Side chains on a minibinder for a bacterial methyl-accepting transducer

The starting design is a 76-residue minibinder built from two helices, and the prediction cannot say with confidence where it sits on its target, a bacterial methyl-accepting transducer domain-containing protein. Every structure here is computed rather than measured, and so is every gain, loss and tie.

The target sequence is: MDNSVKALMGAIAYVAQSTDTATELARQTREQASRGSQTLNKASEAMGMIAKSAEGIQDIVQVISEIASQTNMLAFNAAIEAARAGEHGLGFSVVADEVRKLAEKSSRATKEINKLILETVGRIESGNEISLSAGEAFEHIVEGVMQTTQAIDGINAATEKQRVSAHEVESLIVELHKANANGSSTEALDRMSLGQPA

The starting binder sequence is: YEEFMEAVAESEKIAKQFRKVGPEWIKVVTGNDLNDDKDKRIEELLALLFRLAKEFIKAVLLAVKKMQEVIAELNN

Predicted starting complex, target first:
């Protein structure tokens, strides 16, 4: 009887300590998930800034491409007029052709840059999709932690009731031992029959 | 995460340089100056624009790679 009460009191203390440990672990897990979510939000904002920078580069590339096209046409027409001037236009024709070649080089370079930037924007979009998926995972972790905390609260309440009841049983056992030594057991039996939970 | 943010900062720095150089190219090409250096300057600015674009793309790809590493670490 005495050993069983001591074992019960030890088990109750162990459960109380275990629920305190679980509460702290749940708090730490929730904090880690919150920091993970915040990190993903900042990373998504940074990826958005990169996308905006890529749009700015594309805008400038588009203007350069338009100017290169206009320059090519102007140089082509200038080369025709220089050819029509014969000997008097030979130096001018060389300059016009060099300008035309530079305009073509610029046009090809801007087309290549635009292609590479479009591919890069696609990779940014893929990265944001992964970030959103990870964010949902952290929301599920927070939900799981909340459910765990509710279960821990229920265990704490039950453990407190067990502690009160175990203490009452212990007290009755002490009184029963006193009553046996003195031959007076009636009061101990009356308290056992009360059965009041804490 | 620090490595990711460093790559993002580098890409923004390069993009800012690109947005500065692009208008300069436009100004030189559309200007009426008859400077002997005009064709050389246009070629230099074009080469710089192409190099900056390649460096921007490299920095962005590094940032995406580091982002994927951050997500993998958070899932552990």
């Amino acid at each position: 009887m005495d050993n069983s009460v001591k074992a019960l009191m030890g088990a109750i203390a162990y459960v109380a300590q275990s629920t305190d440990t679980a509460t702290e672990l749940a708090r730490q897990t929730r904090e880690q998930a919150s920091r993970g979510s915040q990190t993903l939000n900042k990373a998504s904002e940074a990826m958005g800034m990169i996308a905006k920078s890529a749009e700015g580069i594309q805008d400038i590339v588009q203007v350069i491409s338009e100017i290169a096209s206009q320059t090519n046409m102007l140089a082509f027409n200038a080369a025709i007029e220089a050819a029509r001037a014969g000997e008097h236009g030979l130096g001018f024709s060389v300059v016009a052709d060099e300008v035309r070649k530079l305009a073509e080089k610029s046009s090809r370079a801007t087309k290549e840059i635009n292609k590479l930037i479009l591919e890069t924007v696609g990779r940014i979009e893929s990265g944001n999709e992964i970030s959103l998926s990870a964010g949902e995972a952290f929301e599920h972790i927070v939900e799981g932690v909340m459910q765990t905390t509710q279960a821990i609260d229920g265990i704490n309440a039950a453990t407190e009731k067990q502690r009160v009841s175990a203490h009452e049983v212990e007290s009755l056992i002490v009184e029963l031992h006193k009553a046996n030594a003195n031959g007076s057991s009636t009061e101990a039996l009356d308290r056992m029959s009360l059965g009041q939970p804490a | 995460y620090e490595e990711f943010m460093e790559a993002v900062a580098e890409s923004e720095k390069i993009a800012k340089q690109f947005r500065k150089v692009g208008p300069e190219w436009i100004k030189v090409v559309t200007g009426n100056d008859l400077n002997d250096d005009k064709d050389k300057r246009i070629e230099e600015l074009l080469a710089l624009l192409f190099r900056l674009a390649k460096e921007f793309i490299k920095a962005v790809l590094l940032a995406v790679k580091k982002m994927q590493e951050v997500i993998a670490e958070l899932n552990n």

Each variant makes one swap in the binder and is compared with the parent sequence, meaning the best design up to that point.

Q: What does V60L do in the binder's second helix?

A: The variant is inferior by the score, so Val60 stays. Leucine is hydrophobic like valine, but it is one carbon larger and branches farther from the backbone. Neither version of the binder has a reliable placement on the target, so contacts cannot explain the loss.

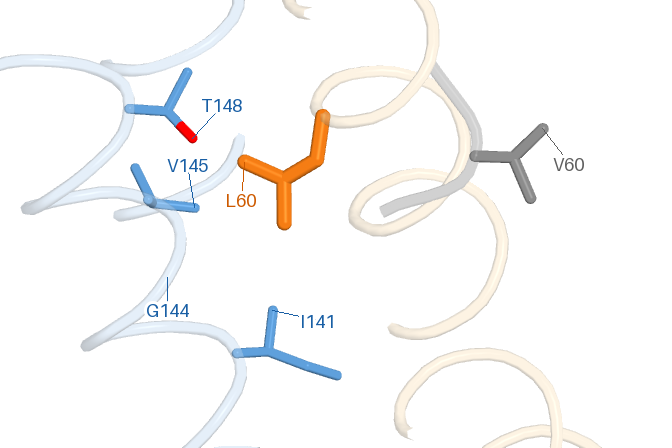
V60L is shown with the old binder laid onto the new pose, the old side chain in gray, the new one in orange, and target Ile141, Gly144, Val145 and Thr148 in blue. These views use one predicted model apiece and draw its polar contacts as dashes; only those that persist from model to model count as bonds in the text.

Q: How does E12A, in the first helix, fare?

A: It comes out about level with the parent sequence and is not kept. Alanine removes a negative charge and generally suits a helix, but the binder's position is uncertain both before and after the swap.

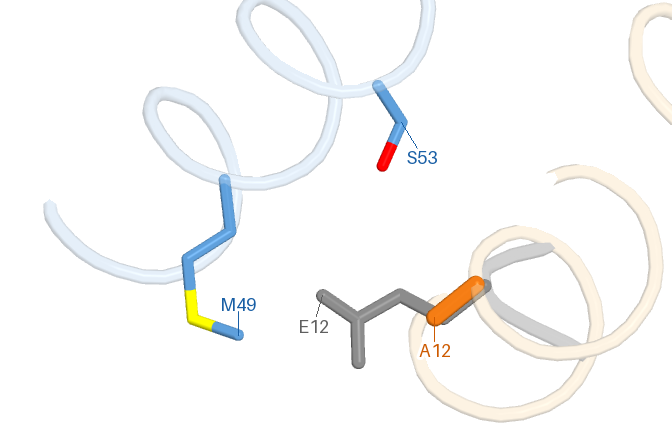
E12A is shown with target Met49 and Ser53.

Q: What happens with L46S in the second helix?

A: The score hardly moves, and Leu46 remains. The small, polar serine grazes target Ser106. Because the parent sequence has no dependable pose, there are no leucine contacts to compare, and the tie says little about what this position prefers.

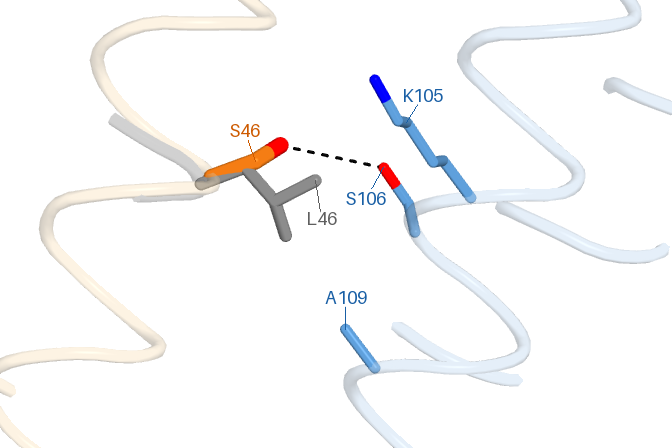
L46S is shown with target Lys105, Ser106 and Ala109.

Q: What comes of P23R in the first helix?

A: This variant is far superior by the score and becomes the parent sequence. The proline version has no reliable placement, whereas the arginine version does, although Arg23 itself only brushes target Ile60. So light a contact is unlikely to account for so large a gain.

The likelier cause is the removal of proline, which lacks the backbone NH needed for helical hydrogen bonding and tends to kink a helix. A more regular first helix could present a whole row of side chains to the target. No other replacement is tried here, so arginine may not be special.

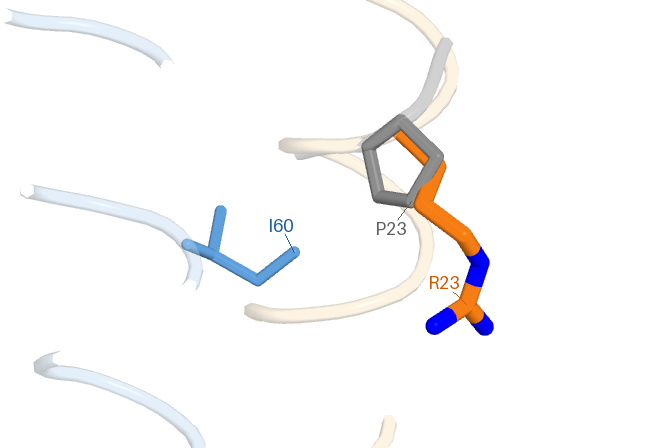
P23R is shown with target Ile60.

Q: With Arg23 in place, what does L46H do in the second helix?

A: By the score it is far inferior, and leucine is retained. In the parent sequence, binder Leu46 lies against target Lys105, Ser106 and Ala109. Histidine touches Ser106 and forms a hydrogen bond to it, but loses the other two neighbors.

A flat, polar ring probably fits this patch less well than leucine, and the hydrogen bond does not appear to compensate. Serine may have been tolerated earlier because that parent sequence had no settled interface to disrupt.

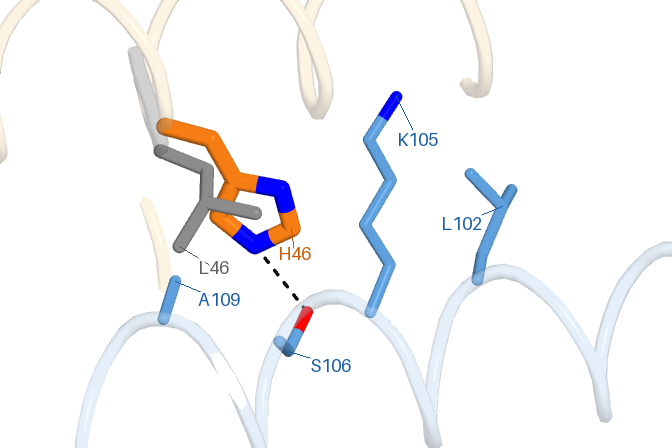
L46H is shown with target Leu102, Lys105, Ser106 and Ala109.

Q: How does S11A in the first helix compare?

A: The two designs are roughly tied, and Ser11 stays. Serine makes only glancing contact with target Ile50, and alanine has no consistent contact at all. The position seems peripheral enough for the hydroxyl group to matter little.

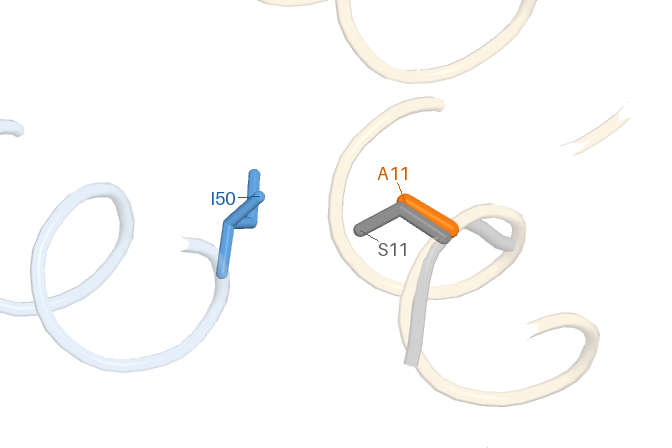
S11A is shown with target Ile50.

Q: What is the effect of V8M, one turn earlier on that helix?

A: The result is inferior by the score, by a wide margin, and the swap is dropped. Binder Val8 nestles against target Ala46 and Ile50, whereas with methionine the binder can no longer be placed confidently. A plausible reading is that the helices approach closely here, leaving room for compact valine but not for a longer side chain, even a hydrophobic one.

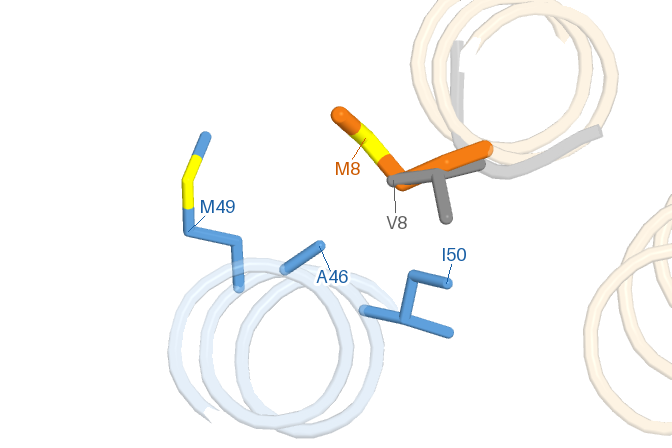
V8M is shown with target Ala46, Met49 and Ile50.

Q: Where does A53V, in the second helix, rank?

A: It ranks about even with the parent sequence, which keeps Ala53. Alanine rests on target Ile113, and valine holds that contact while also reaching Leu116. The added hydrophobic contact may be offset by valine's lower preference for helices, a reminder that touching more of the target need not improve a design.

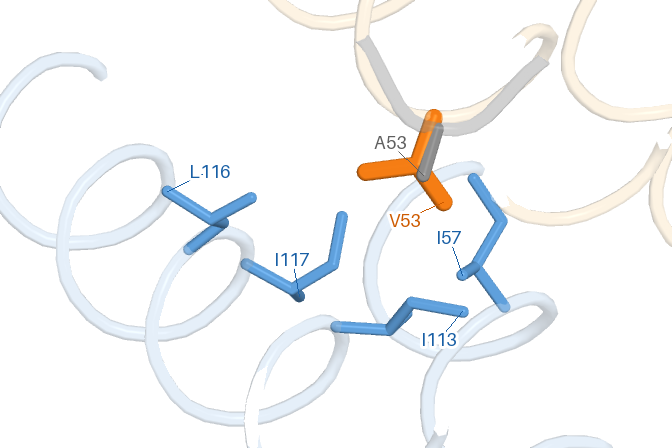
A53V is shown with target Ile57, Ile113, Leu116 and Ile117.

Q: What about M67L, farther along the second helix?

A: Leucine is superior by the score, and the swap is carried forward. Binder Met67 contacts target Ala43, Met47 and Gly127, while Leu67 keeps Met47 and Gly127 and gives up Ala43.

The contacts alone do not explain the gain. Glycine has no side chain, so it can leave a hollow on a helix surface, and leucine may settle there while sacrificing less flexibility than methionine does.

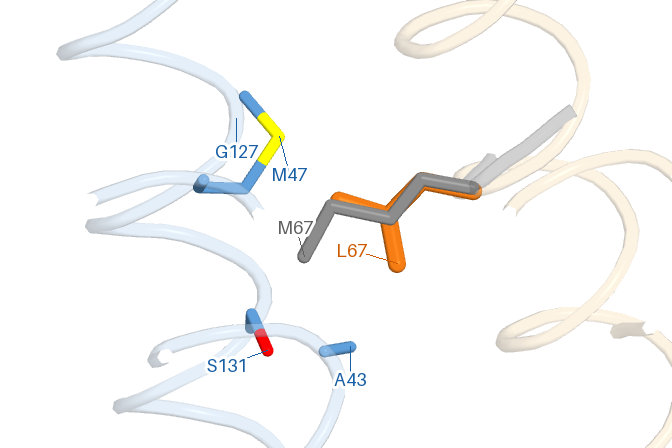
M67L is shown with target Ala43, Met47, Gly127 and Ser131.

Q: What follows from I26W in the first helix?

A: The score marks this variant as far inferior, so Ile26 stays. Isoleucine fits against a hydrophobic cluster of target Ile60, Val63, Ile64 and Ile67, of which tryptophan retains only Ile67.

Contacts also change elsewhere. Binder Met5 loses target Ala46, and binder Ala15 loses target Ser53 and Ile57. Meanwhile binder Glu12 gains a hydrogen bond to target Ser53, and binder Leu46 and Phe50 reach target Ile64 and Ala109, respectively. Such widespread change suggests that the bulky ring does not fit and shifts the binder as a whole.

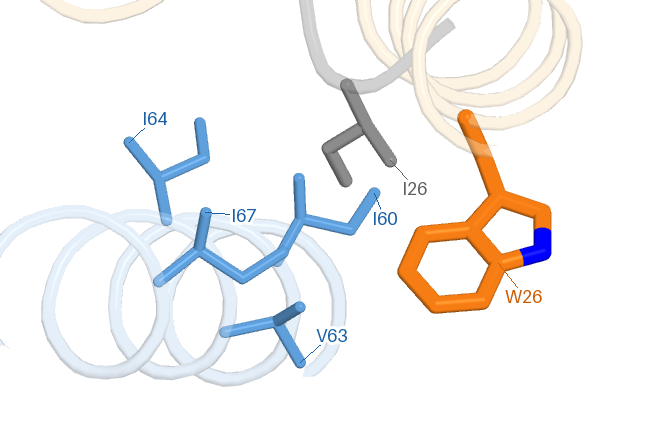
I26W is shown with target Ile60, Val63, Ile64 and Ile67.

Q: How does Y1M fare, in the loop at the binder's N terminus?

A: It is superior by the score and joins Arg23 and Leu67 in the parent sequence. Tyrosine contacts target Thr39, and methionine extends that to Lys42 and Ala43. Its flexible chain probably follows the target helix better than a rigid ring can, lying along the alanine and the hydrocarbon part of the lysine.

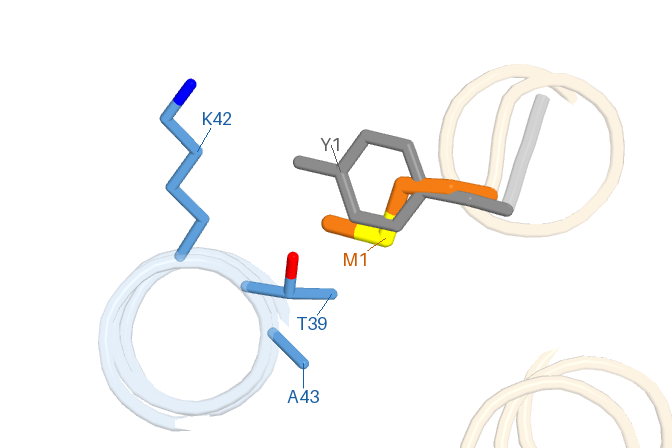
Y1M is shown with target Thr39, Lys42 and Ala43.

Q: What does R19K do in the first helix?

A: The score is essentially unchanged, and Arg19 is kept. Both side chains lie over target Gly56. Each has a long hydrocarbon stem and a positive tip, so either seems able to cover this spot.

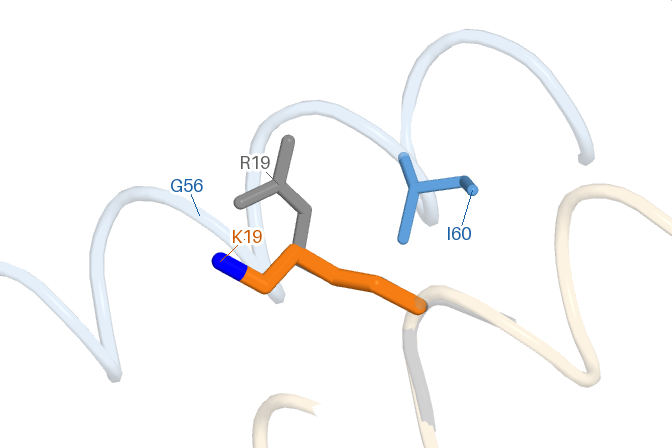
R19K is shown with target Gly56 and Ile60.

Q: How does F50I in the second helix turn out?

A: It is neither clearly superior nor inferior, so Phe50 remains. Phenylalanine leans on target Ile113, while isoleucine touches both Ile113 and Ala109. Binder Phe56 also picks up target Thr120. Position 50 appears to accept either an aromatic or a branched hydrophobic side chain, with no evident benefit from the extra contacts.

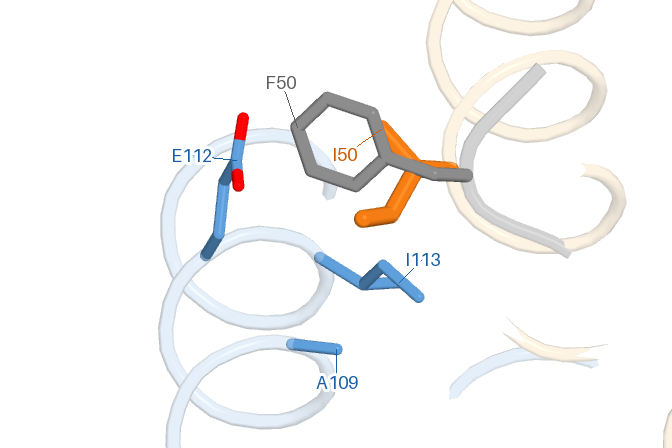
F50I is shown with target Ala109, Glu112 and Ile113.

Q: What happens with E12Q in the first helix?

A: This variant roughly matches the parent sequence and is not adopted. Glutamate and glutamine both rest against target Met49, and in the variant binder Phe50 also meets target Glu112. The negative charge at position 12 seems dispensable. That agrees with the alanine result, though that comparison lacked a reliable pose.

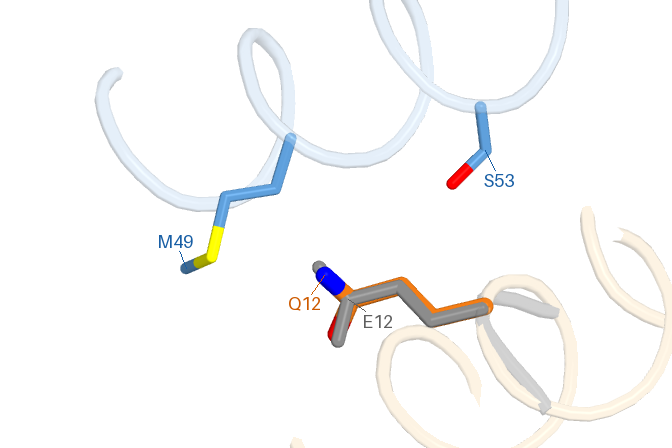
E12Q is shown with target Met49 and Ser53.

Q: What is the effect of F56I in the second helix?

A: The variant is inferior by the score, and Phe56 stays. The phenylalanine ring spans two target helices, contacting Ser53, Ala54 and Ile57 on one and Ile117 on the other. Isoleucine only skims target Ile57 and Thr120.

Next door, the binder's own Ile57 trades target Leu116 for Glu119. Binder Met1 also loses target Ala43, and binder Ala15 loses target Ser53. The smaller side chain probably leaves the groove underfilled and lets the binder shift.

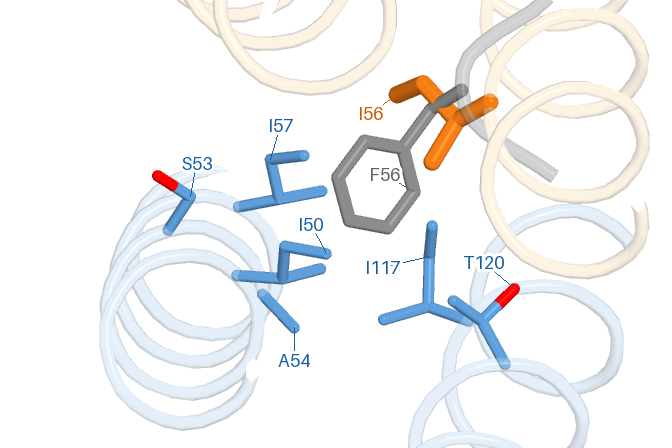
F56I is shown with target Ile50, Ser53, Ala54, Ile57, Ile117 and Thr120.

The best design of the series carries P23R, M67L and Y1M. It is far superior to the start by the score, and its interface is predicted with confidence.

Its sequence is: MEEFMEAVAESEKIAKQFRKVGREWIKVVTGNDLNDDKDKRIEELLALLFRLAKEFIKAVLLAVKKLQEVIAELNN

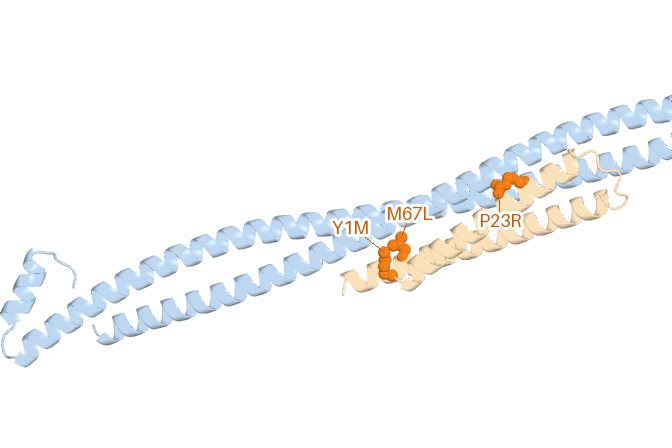
The whole final complex is shown with the target in pale blue, the binder in pale orange, and the side chains changed by Y1M, P23R and M67L as orange spheres.

Against this target, the predictions favor two regular helices that lay a long, mostly hydrophobic face along the target's helices. In the middle, they prefer a large aromatic residue at binder position 56, reaching between target Ile57 and Ile117. Compact valine suits position 8, against target Ala46 and Ile50. Branched aliphatic side chains suit position 26, by target Val63, Ile64 and Ile67, and position 46, by target Lys105, Ser106 and Ala109. Toward the binder's termini, methionine is favored over tyrosine at position 1, and leucine over methionine at position 67.

Binder Phe4, Phe18, Trp25, Val60, Ile71 and Leu74 extend the modelled hydrophobic face, and binder Glu43 forms a salt bridge with target Lys105, though of these only Val60 is varied. Positions 11, 12, 19, 50 and 53 tolerate the swaps tried.

The predictions argue against proline at position 23, methionine at 8, tryptophan at 26, histidine at 46 and isoleucine at 56. Leucine at 60 is also disfavored, although that comparison has no reliable pose behind it. Overall, they favor side chains whose size and shape match the local surface over those that simply add bulk, contacts or a lone hydrogen bond.